The target is a permease prefix domain 1-containing protein from Bacillaceae, possibly a single domain of it.

Target sequence: MNHLRKHVDELFKEIPDSGKKATIMQEVMQNLEEKVLDLMEQGKAEDDAINKAIVEFGDIEDLKKSLM

Starting nanobody, numbered sequentially along the chain: EVQLVESGGGLVQPGGSLRLSCAASGVTGSAERMGWFRQAPGKGREFVATHTVEGGGGRTNYADSVKGRFTISRDNAGNSVYLQMNSLRAEDTAVYYCLFQFRLPGGGGRKEYYWGQGTQVTVSS

Predicted complex (target, then binder):
Amino acid sequence: MNHLRKHVDELFKEIPDSGKKATIMQEVMQNLEEKVLDLMEQGKAEDDAINKAIVEFGDIEDLKKSLM
Amino acid sequence: EVQLVESGGGLVQPGGSLRLSCAASGVTGSAERMGWFRQAPGKGREFVATHTVEGGGGRTNYADSVKGRFTISRDNAGNSVYLQMNSLRAEDTAVYYCLFQFRLPGGGGRKEYYWGQGTQVTVSS
């Protein structure tokens, strides 16, 4: 899902590349993609589902701090 | 490498039928969720149908706009998913994408999602 990948890439763009960053981004993508699909099944448009899933993730800023 | 290949799209008159197929190859895990989504010109991608594999058979869900007209199914091995589309309407015109979610071996409950490249369905008189 290209839109979700773009959002996640933007969220983590200021963090230097590392194996730890790559692993965390993969886990974030997996969890967000499942949430996005669930929201779309409830009738949300794709971009609205992405935005809501990111907000409801809750821990993205904490994960970013752990990489800094 | 996991590859998804959609087929079965085409041009059909209103009221007609098409059957879409999506075959997954290169899989090392097991499929737990599969489905179909579509994107009409100038619109965002929307849900069409999903099937989630569970004990006792599984769960199927449809968008309200296709209920009673579309049927999702899969083969027993779980590497192919199908969409039977009946009573097609002009508003069903879109690129249709298949989706597979696989649970990878090696633990942790890791899930990976794969999308097909799409097959065009055009409903026009």
């Amino acid at each position: 899902m290209n839109h979700l990948r773009k959002h996640v890439d933007e969220l983590f763009k200021e963090i230097p590349d590392s194996g730890k960053k790559a692993t965390i981004m993969q886990e974030v993508m997996q969890n967000l993609e499942e949430k996005v699909l669930d929201l779309m099944e409830q009738g949300k448009a794709e971009d609205d589902a992405i935005n809501k899933a990111i907000v409801e993730f809750g821990d993205i800023e904490d994960l970013k701090k752990s990489l800094m | 490498e996991v590859q998804l290949v959609e087929s079965g799209g085409g041009l059909v008159q209103p009221g007609g039928s098409l059957r879409l197929s999506c075959a997954a190859s290169g899989v090392t895990g097991s499929a737990e969720r599969m489905g179909w989504f579509r994107q009409a010109p100038g619109k965002g991608r929307e849900f069409v149908a999903t099937h989630t594999v569970e004990g006792g058979g599984g769960r199927t869900n449809y968008a309200d706009s296709v209920k009673g007209r579309f049927t999702i199914s899969r083969d027993n091995a779980g590497n192919s998913v199908y969409l039977q589309m009946n009573s097609l309407r002009a508003e069903d015109t879109a690129v249709y994408y298949c989706l597979f979610q696989f649970r990878l071996p090696g633990g942790g409950g890791r899930k990976e999602y794969y999308w097909g490249q799409g097959t065009q369905v055009t409903v026009s008189s």

All structures and binding effects described here were inferred by computation, not observed in experiments.

## Mutant 1

With binder Arg33 to Tyr, Lys111 to Arg and Tyr113 to His, predicted binding was about the same as for the starting design, which remained the baseline. Tyr33 traded salt bridges with target Asp38 and Glu41 for a hydrogen bond and packing with Glu41. In CDR3, Arg111 kept the salt bridge to target Glu34, while His113 packed on Glu33 and Leu37 but no longer on Glu34.

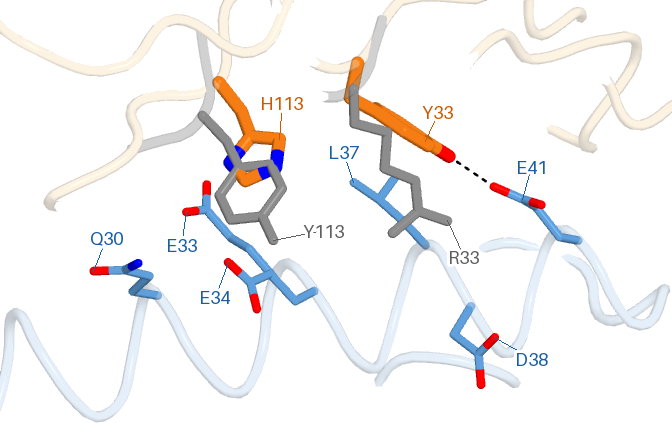
Tyr113 to His and Arg33 to Tyr near Glu33, Leu37 and Glu41, with old side chains gray, new ones orange and target residues blue. Only one of the repeated predictions is pictured each time, with dashes for its possible hydrogen bonds; the discussion ignores those that don't recur across predictions.

## Mutant 2

Leu99 to Met, Arg110 to Gln and Tyr113 to Pro weakened the modelled interaction. Met99 still touched target Leu37, but neutral Gln110 gave up the salt bridge to target Glu27, and Pro113 lost Glu34. The binder's Trp115 also lost its hydrogen bond to target Glu33.

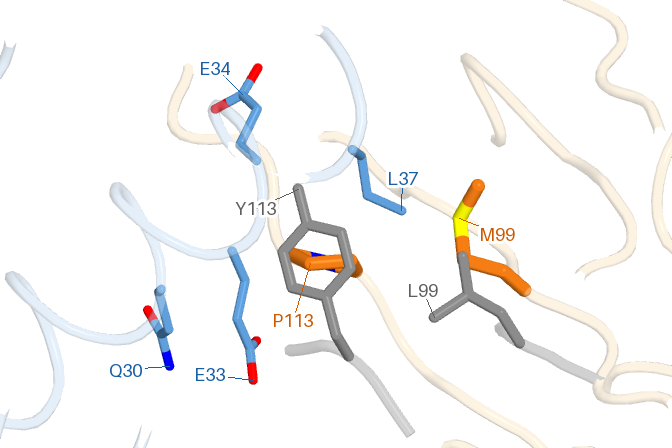
Tyr113 to Pro and Leu99 to Met beside target Glu33, Glu34 and Leu37.

## Mutant 3

The mutant carrying Arg33 to Tyr, Thr50 to Gln and Leu99 to Tyr was far less likely to bind, by the model. It had no reliable placement, leaving no new contacts to read. Larger side chains may have crowded target Glu41 and Leu37, which Thr50 and Leu99 had packed against.

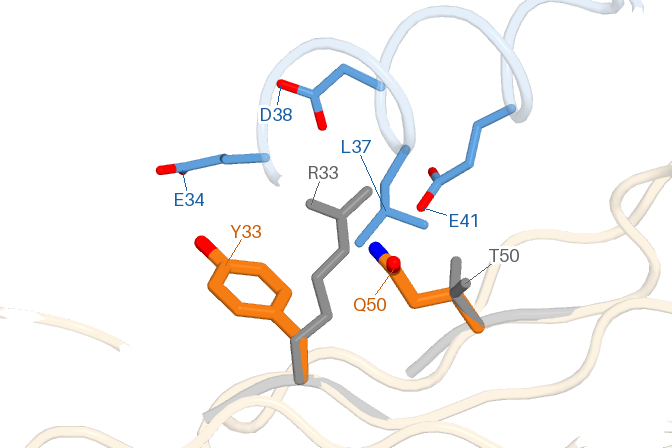
Arg33 to Tyr and Thr50 to Gln, overlaid on the baseline pose near target Asp38 and Glu41.

## Mutant 4

Arg33 to Tyr, Lys111 to Glu and Tyr113 to His were together predicted to be very harmful, and the model found no convincing complex. Only position 111 differed from mutant 1, so the drop traced to having Glu there instead of Arg. A negative charge facing target Glu34 probably turned attraction into repulsion.

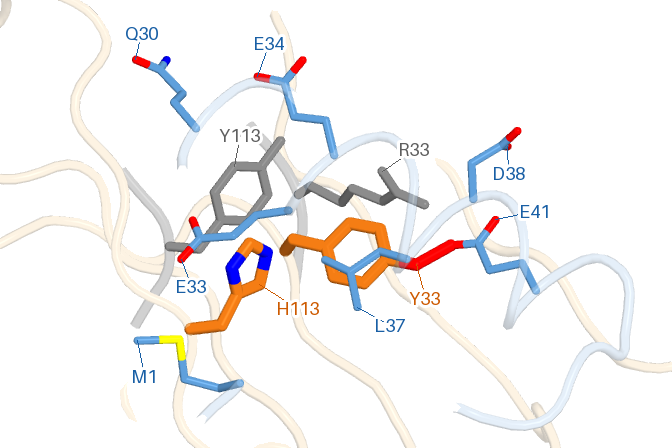
Tyr113 to His and Arg33 to Tyr with target Glu33, Glu34, Leu37 and Glu41.

## Mutant 5

Predicted binding was weaker after Lys111 to His, Glu112 to Leu and Tyr113 to Lys. His111 replaced the salt bridge to target Glu34 with a hydrogen bond and lost the backbone bond to Gln30, while Leu112 held no contact. Yet Lys113 kept its packing and added salt bridges to target Glu33 and Glu34, so the contacts did not fully explain the decline.

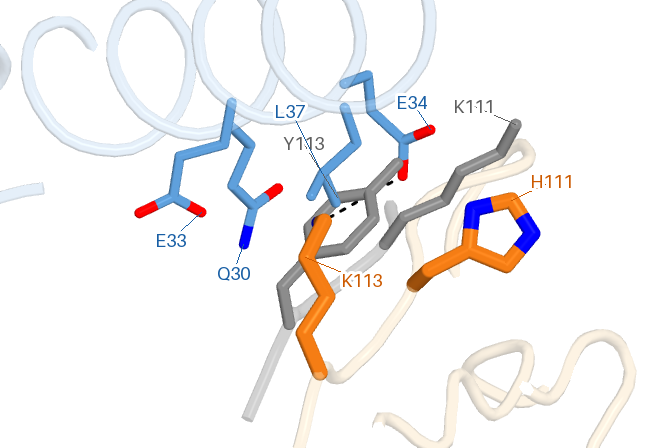
Tyr113 to Lys and Lys111 to His near target Gln30, Glu33 and Glu34.

## Mutant 6

Thr50 to Phe, Arg110 to Ile and Glu112 to Asp left the modelled interaction essentially unchanged. In CDR2, Phe50 packed on target Glu41 without threonine's hydrogen bond. Ile110 and Asp112 only grazed target Gln30, suggesting that the lost salt bridge to Glu27 was dispensable.

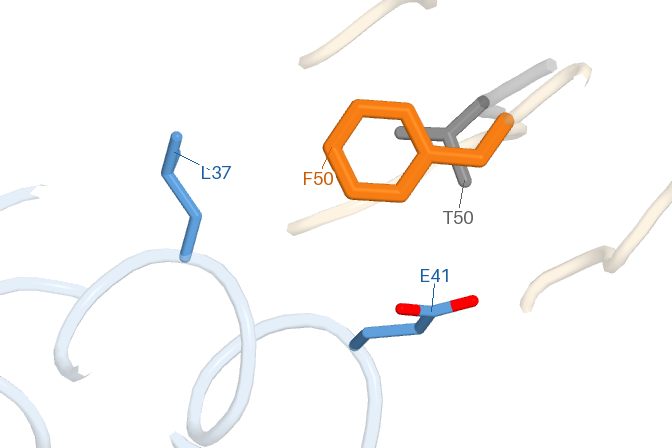
Thr50 to Phe beside target Leu37 and Glu41.

## Mutant 7

The combination of Arg33 to Lys, Glu112 to Ser and Tyr113 to Trp was predicted to be harmless, though no improvement. In CDR1, Lys33 kept one of arginine's two salt bridges, to target Glu41. Ser112 lost a marginal contact, and Trp113 still covered target Glu33 and Leu37. Binder Trp115 lost its hydrogen bond at no evident cost.

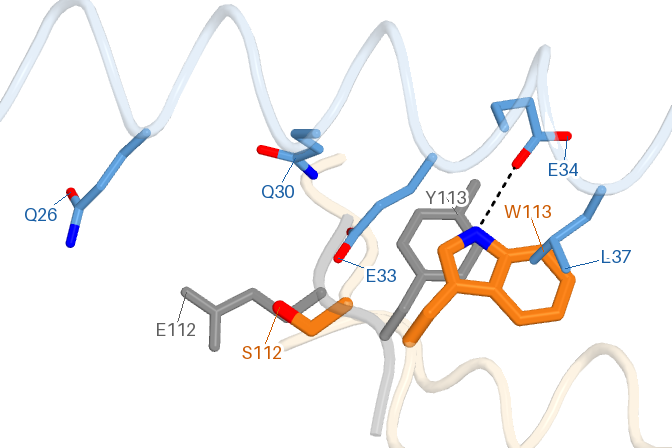
Tyr113 to Trp and Glu112 to Ser near target Gln26, Glu33 and Leu37.

## Mutant 8

Arg33 to Asn, Arg110 to Asn and Tyr113 to Lys gave a design predicted to bind far worse, with no trustworthy pose. Both arginines had paired with target carboxylates, and removing them along with the ring at 113 may have left too little to anchor the binder.

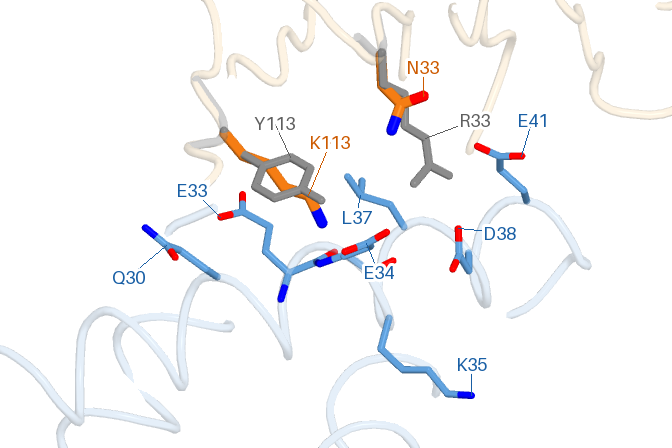
Tyr113 to Lys and Arg33 to Asn, superposed on the baseline pose near target Glu33, Leu37 and Asp38.

## Mutant 9

After Arg33 to Phe, Thr50 to His and Lys111 to Asn, the design was about as likely to bind, by the model. Phe33 and Asn111 lost their predecessors' salt bridges, and binder Tyr113 and Trp115 shed contacts too. His50 preserved the hydrogen bond to target Glu41, and framework Arg45 gained one to the backbone of target Met1, which hardly explained why so much loss was tolerated.

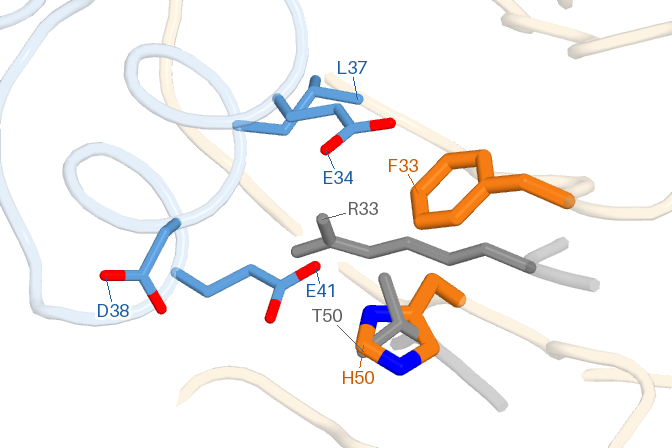
Arg33 to Phe and Thr50 to His near target Leu37, Asp38 and Glu41.

## Mutant 10

Leu99 to Phe, Arg110 to Lys and Tyr113 to Asn made little difference to predicted binding. Phe99 maintained hydrophobic contact with target Leu37, whereas Lys110 no longer paired with Glu27. Asn113 swapped packing for a hydrogen bond to target Glu33, and binder Gln101 gained one to Glu34, perhaps compensating.

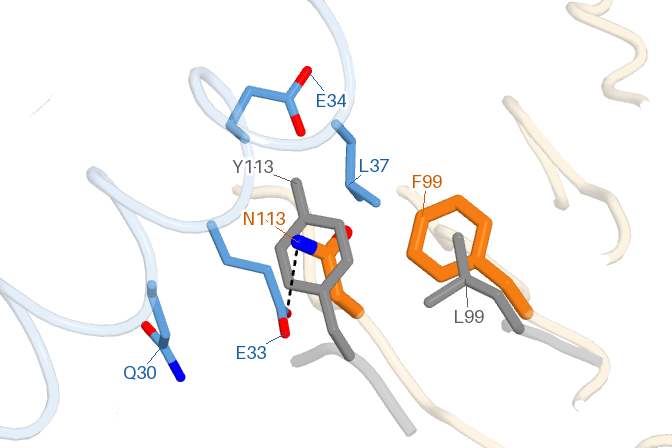
Tyr113 to Asn and Leu99 to Phe beside target Glu33, Glu34 and Leu37.

## Mutant 11

The edits Arg33 to Asn, Arg110 to Asn and Lys111 to His were predicted to be harmful. None of the new residues held a lasting contact, so the salt bridges to target Glu27, Glu34, Asp38 and Glu41 all disappeared. Losing three positive charges at once probably suited this acidic helix poorly.

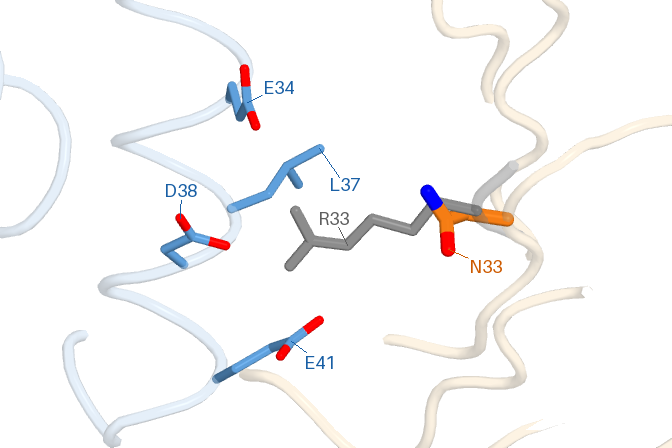
Arg33 to Asn near target Asp38 and Glu41.

## Mutant 12

With Arg33 to Thr, Glu112 to Tyr and Tyr113 to Trp, the modelled interaction became much weaker, and the binder could not be placed with confidence. Trp113 had been tolerated in mutant 7, so suspicion fell on the short, uncharged Thr33 or the bulky Tyr112, though the two could not be separated.

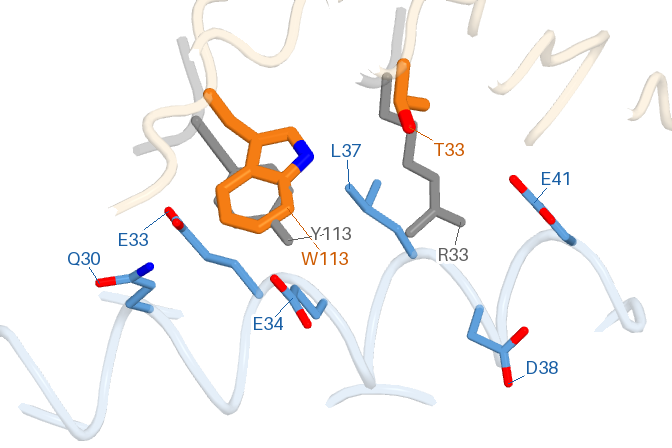
Tyr113 to Trp and Arg33 to Thr with target Glu33, Leu37, Asp38 and Glu41.

## Mutant 13

A design with Arg33 to Trp, Lys111 to Arg and Tyr113 to Phe was predicted to bind worse. Arg111 still paired with target Glu34, but Phe113 lost Glu33, and Trp33 only brushed Glu41. The large indole seemed to offer little in return for arginine's salt bridges.

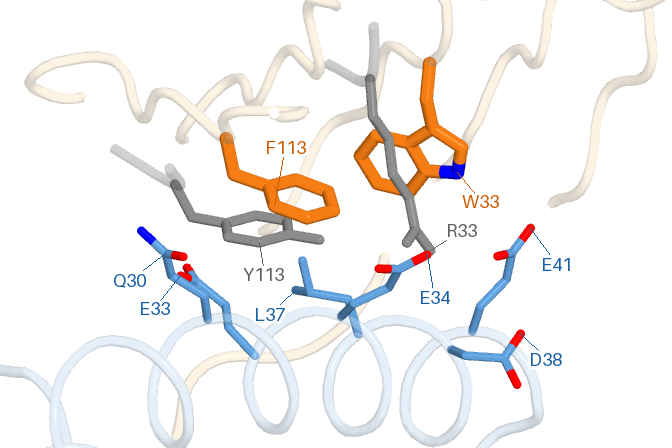
Tyr113 to Phe and Arg33 to Trp near target Glu34, Leu37 and Glu41.

## Mutant 14

Predicted binding was far weaker with Arg33 to Ile, Leu99 to Trp and Glu112 to Ile, and no credible pose emerged. Ile33 could not pair with the target's acids. Trp99, like Tyr99 earlier, may have been too large for a spot against target Leu37 that had accepted Phe.

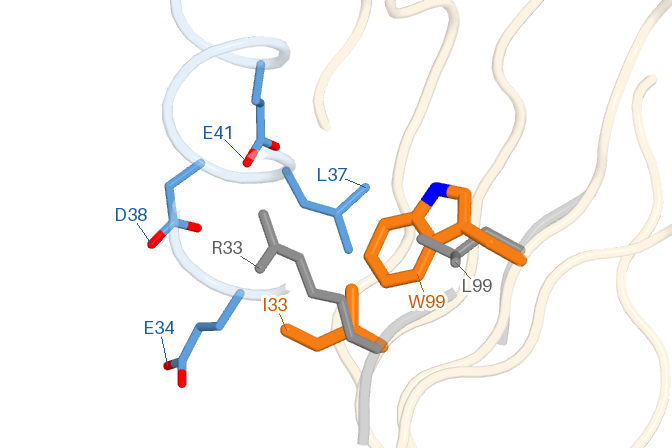
Arg33 to Ile and Leu99 to Trp near target Leu37, Asp38 and Glu41.

## Mutant 15

Arg33 to Tyr, Thr50 to Val and Tyr113 to Phe strengthened the modelled interaction, and this mutant became the baseline. Tyr33 gave up arginine's salt bridges to pack on target Leu37, which Phe113 also covered, although binder Trp115 let go of Leu37 and Glu33. Val50 lost the hydrogen bond to target Glu41, but binder Arg59 formed a salt bridge with that residue and binder Asn61 packed against it. The gain may have come from aromatic rings meeting the leucine while another arginine served the acid, though no single edit could be credited.

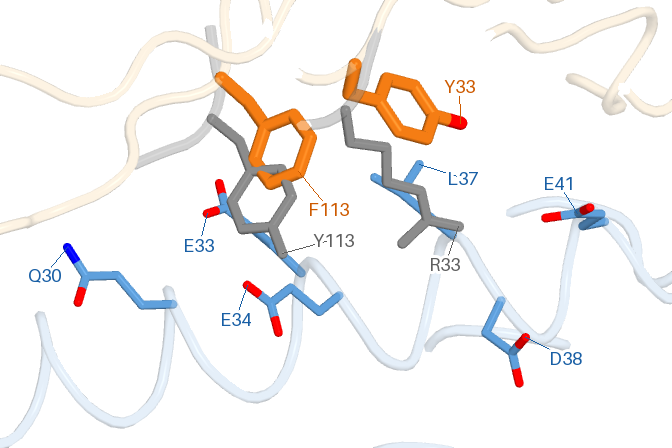
Tyr113 to Phe and Arg33 to Tyr around target Glu33, Leu37 and Glu41.

## Mutant 16

Added to that baseline, Gly29 to Val, Thr52 to Arg and Gln101 to Met were predicted to be helpful, and all were kept. Thr52 had made no stable contact, but Arg52 reached from CDR2 to target Asp38 and Glu41, restoring the salt bridges once made by Arg33. Val29 stayed out of contact and Met101 lost a faint touch on target Glu34, making Arg52 the likeliest contributor, though it was not tested alone. Binder Arg45 also gained a hydrogen bond to target His3, and Lys111 added packing on Glu34.

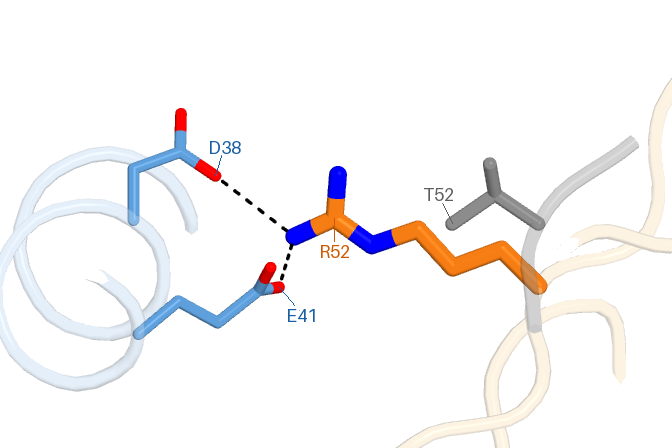
Thr52 to Arg beside target Asp38 and Glu41.

## What the target wants

The best design combined the edits of mutants 15 and 16. It was predicted to bind far better than the start, with moderate confidence in its interface.

Final sequence: EVQLVESGGGLVQPGGSLRLSCAASGVTVSAEYMGWFRQAPGKGREFVAVHRVEGGGGRTNYADSVKGRFTISRDNAGNSVYLQMNSLRAEDTAVYYCLFMFRLPGGGGRKEFYWGQGTQVTVSS

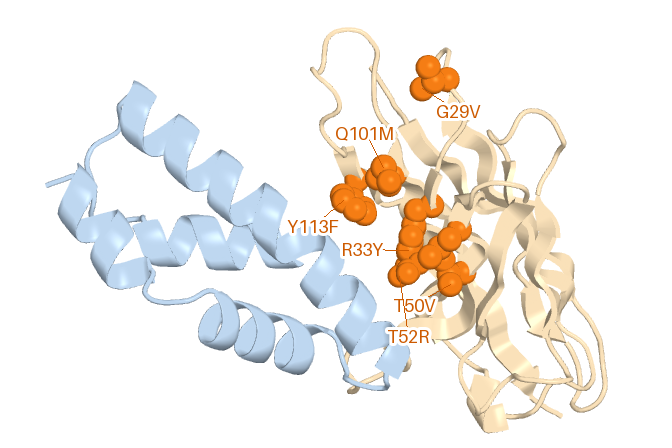
The final complex, with the target pale blue, the binder pale orange and side chains changed from the start as orange spheres.

The predictions favored hydrophobic cover for target Leu37 and Met40, with positive charges for the surrounding acids. Binder Tyr33, Phe37, Leu99 and Phe113 packed on Leu37, and framework Phe37 and Phe47 on Met40. Binder Arg52 paired with target Asp38 and Glu41, Lys111 with Glu34, and Arg45 with Glu46, while Asn61 hydrogen-bonded to Glu41. Binder positions 50 and 110 accepted varied side chains.

The clearest thing to avoid was a negative charge at binder position 111. With less certainty, since edits came in groups, the predictions also disfavored Tyr or Trp at 99, Asn, Thr, Ile or Trp at 33, and stripping several positive charges from the face that met this acidic helix.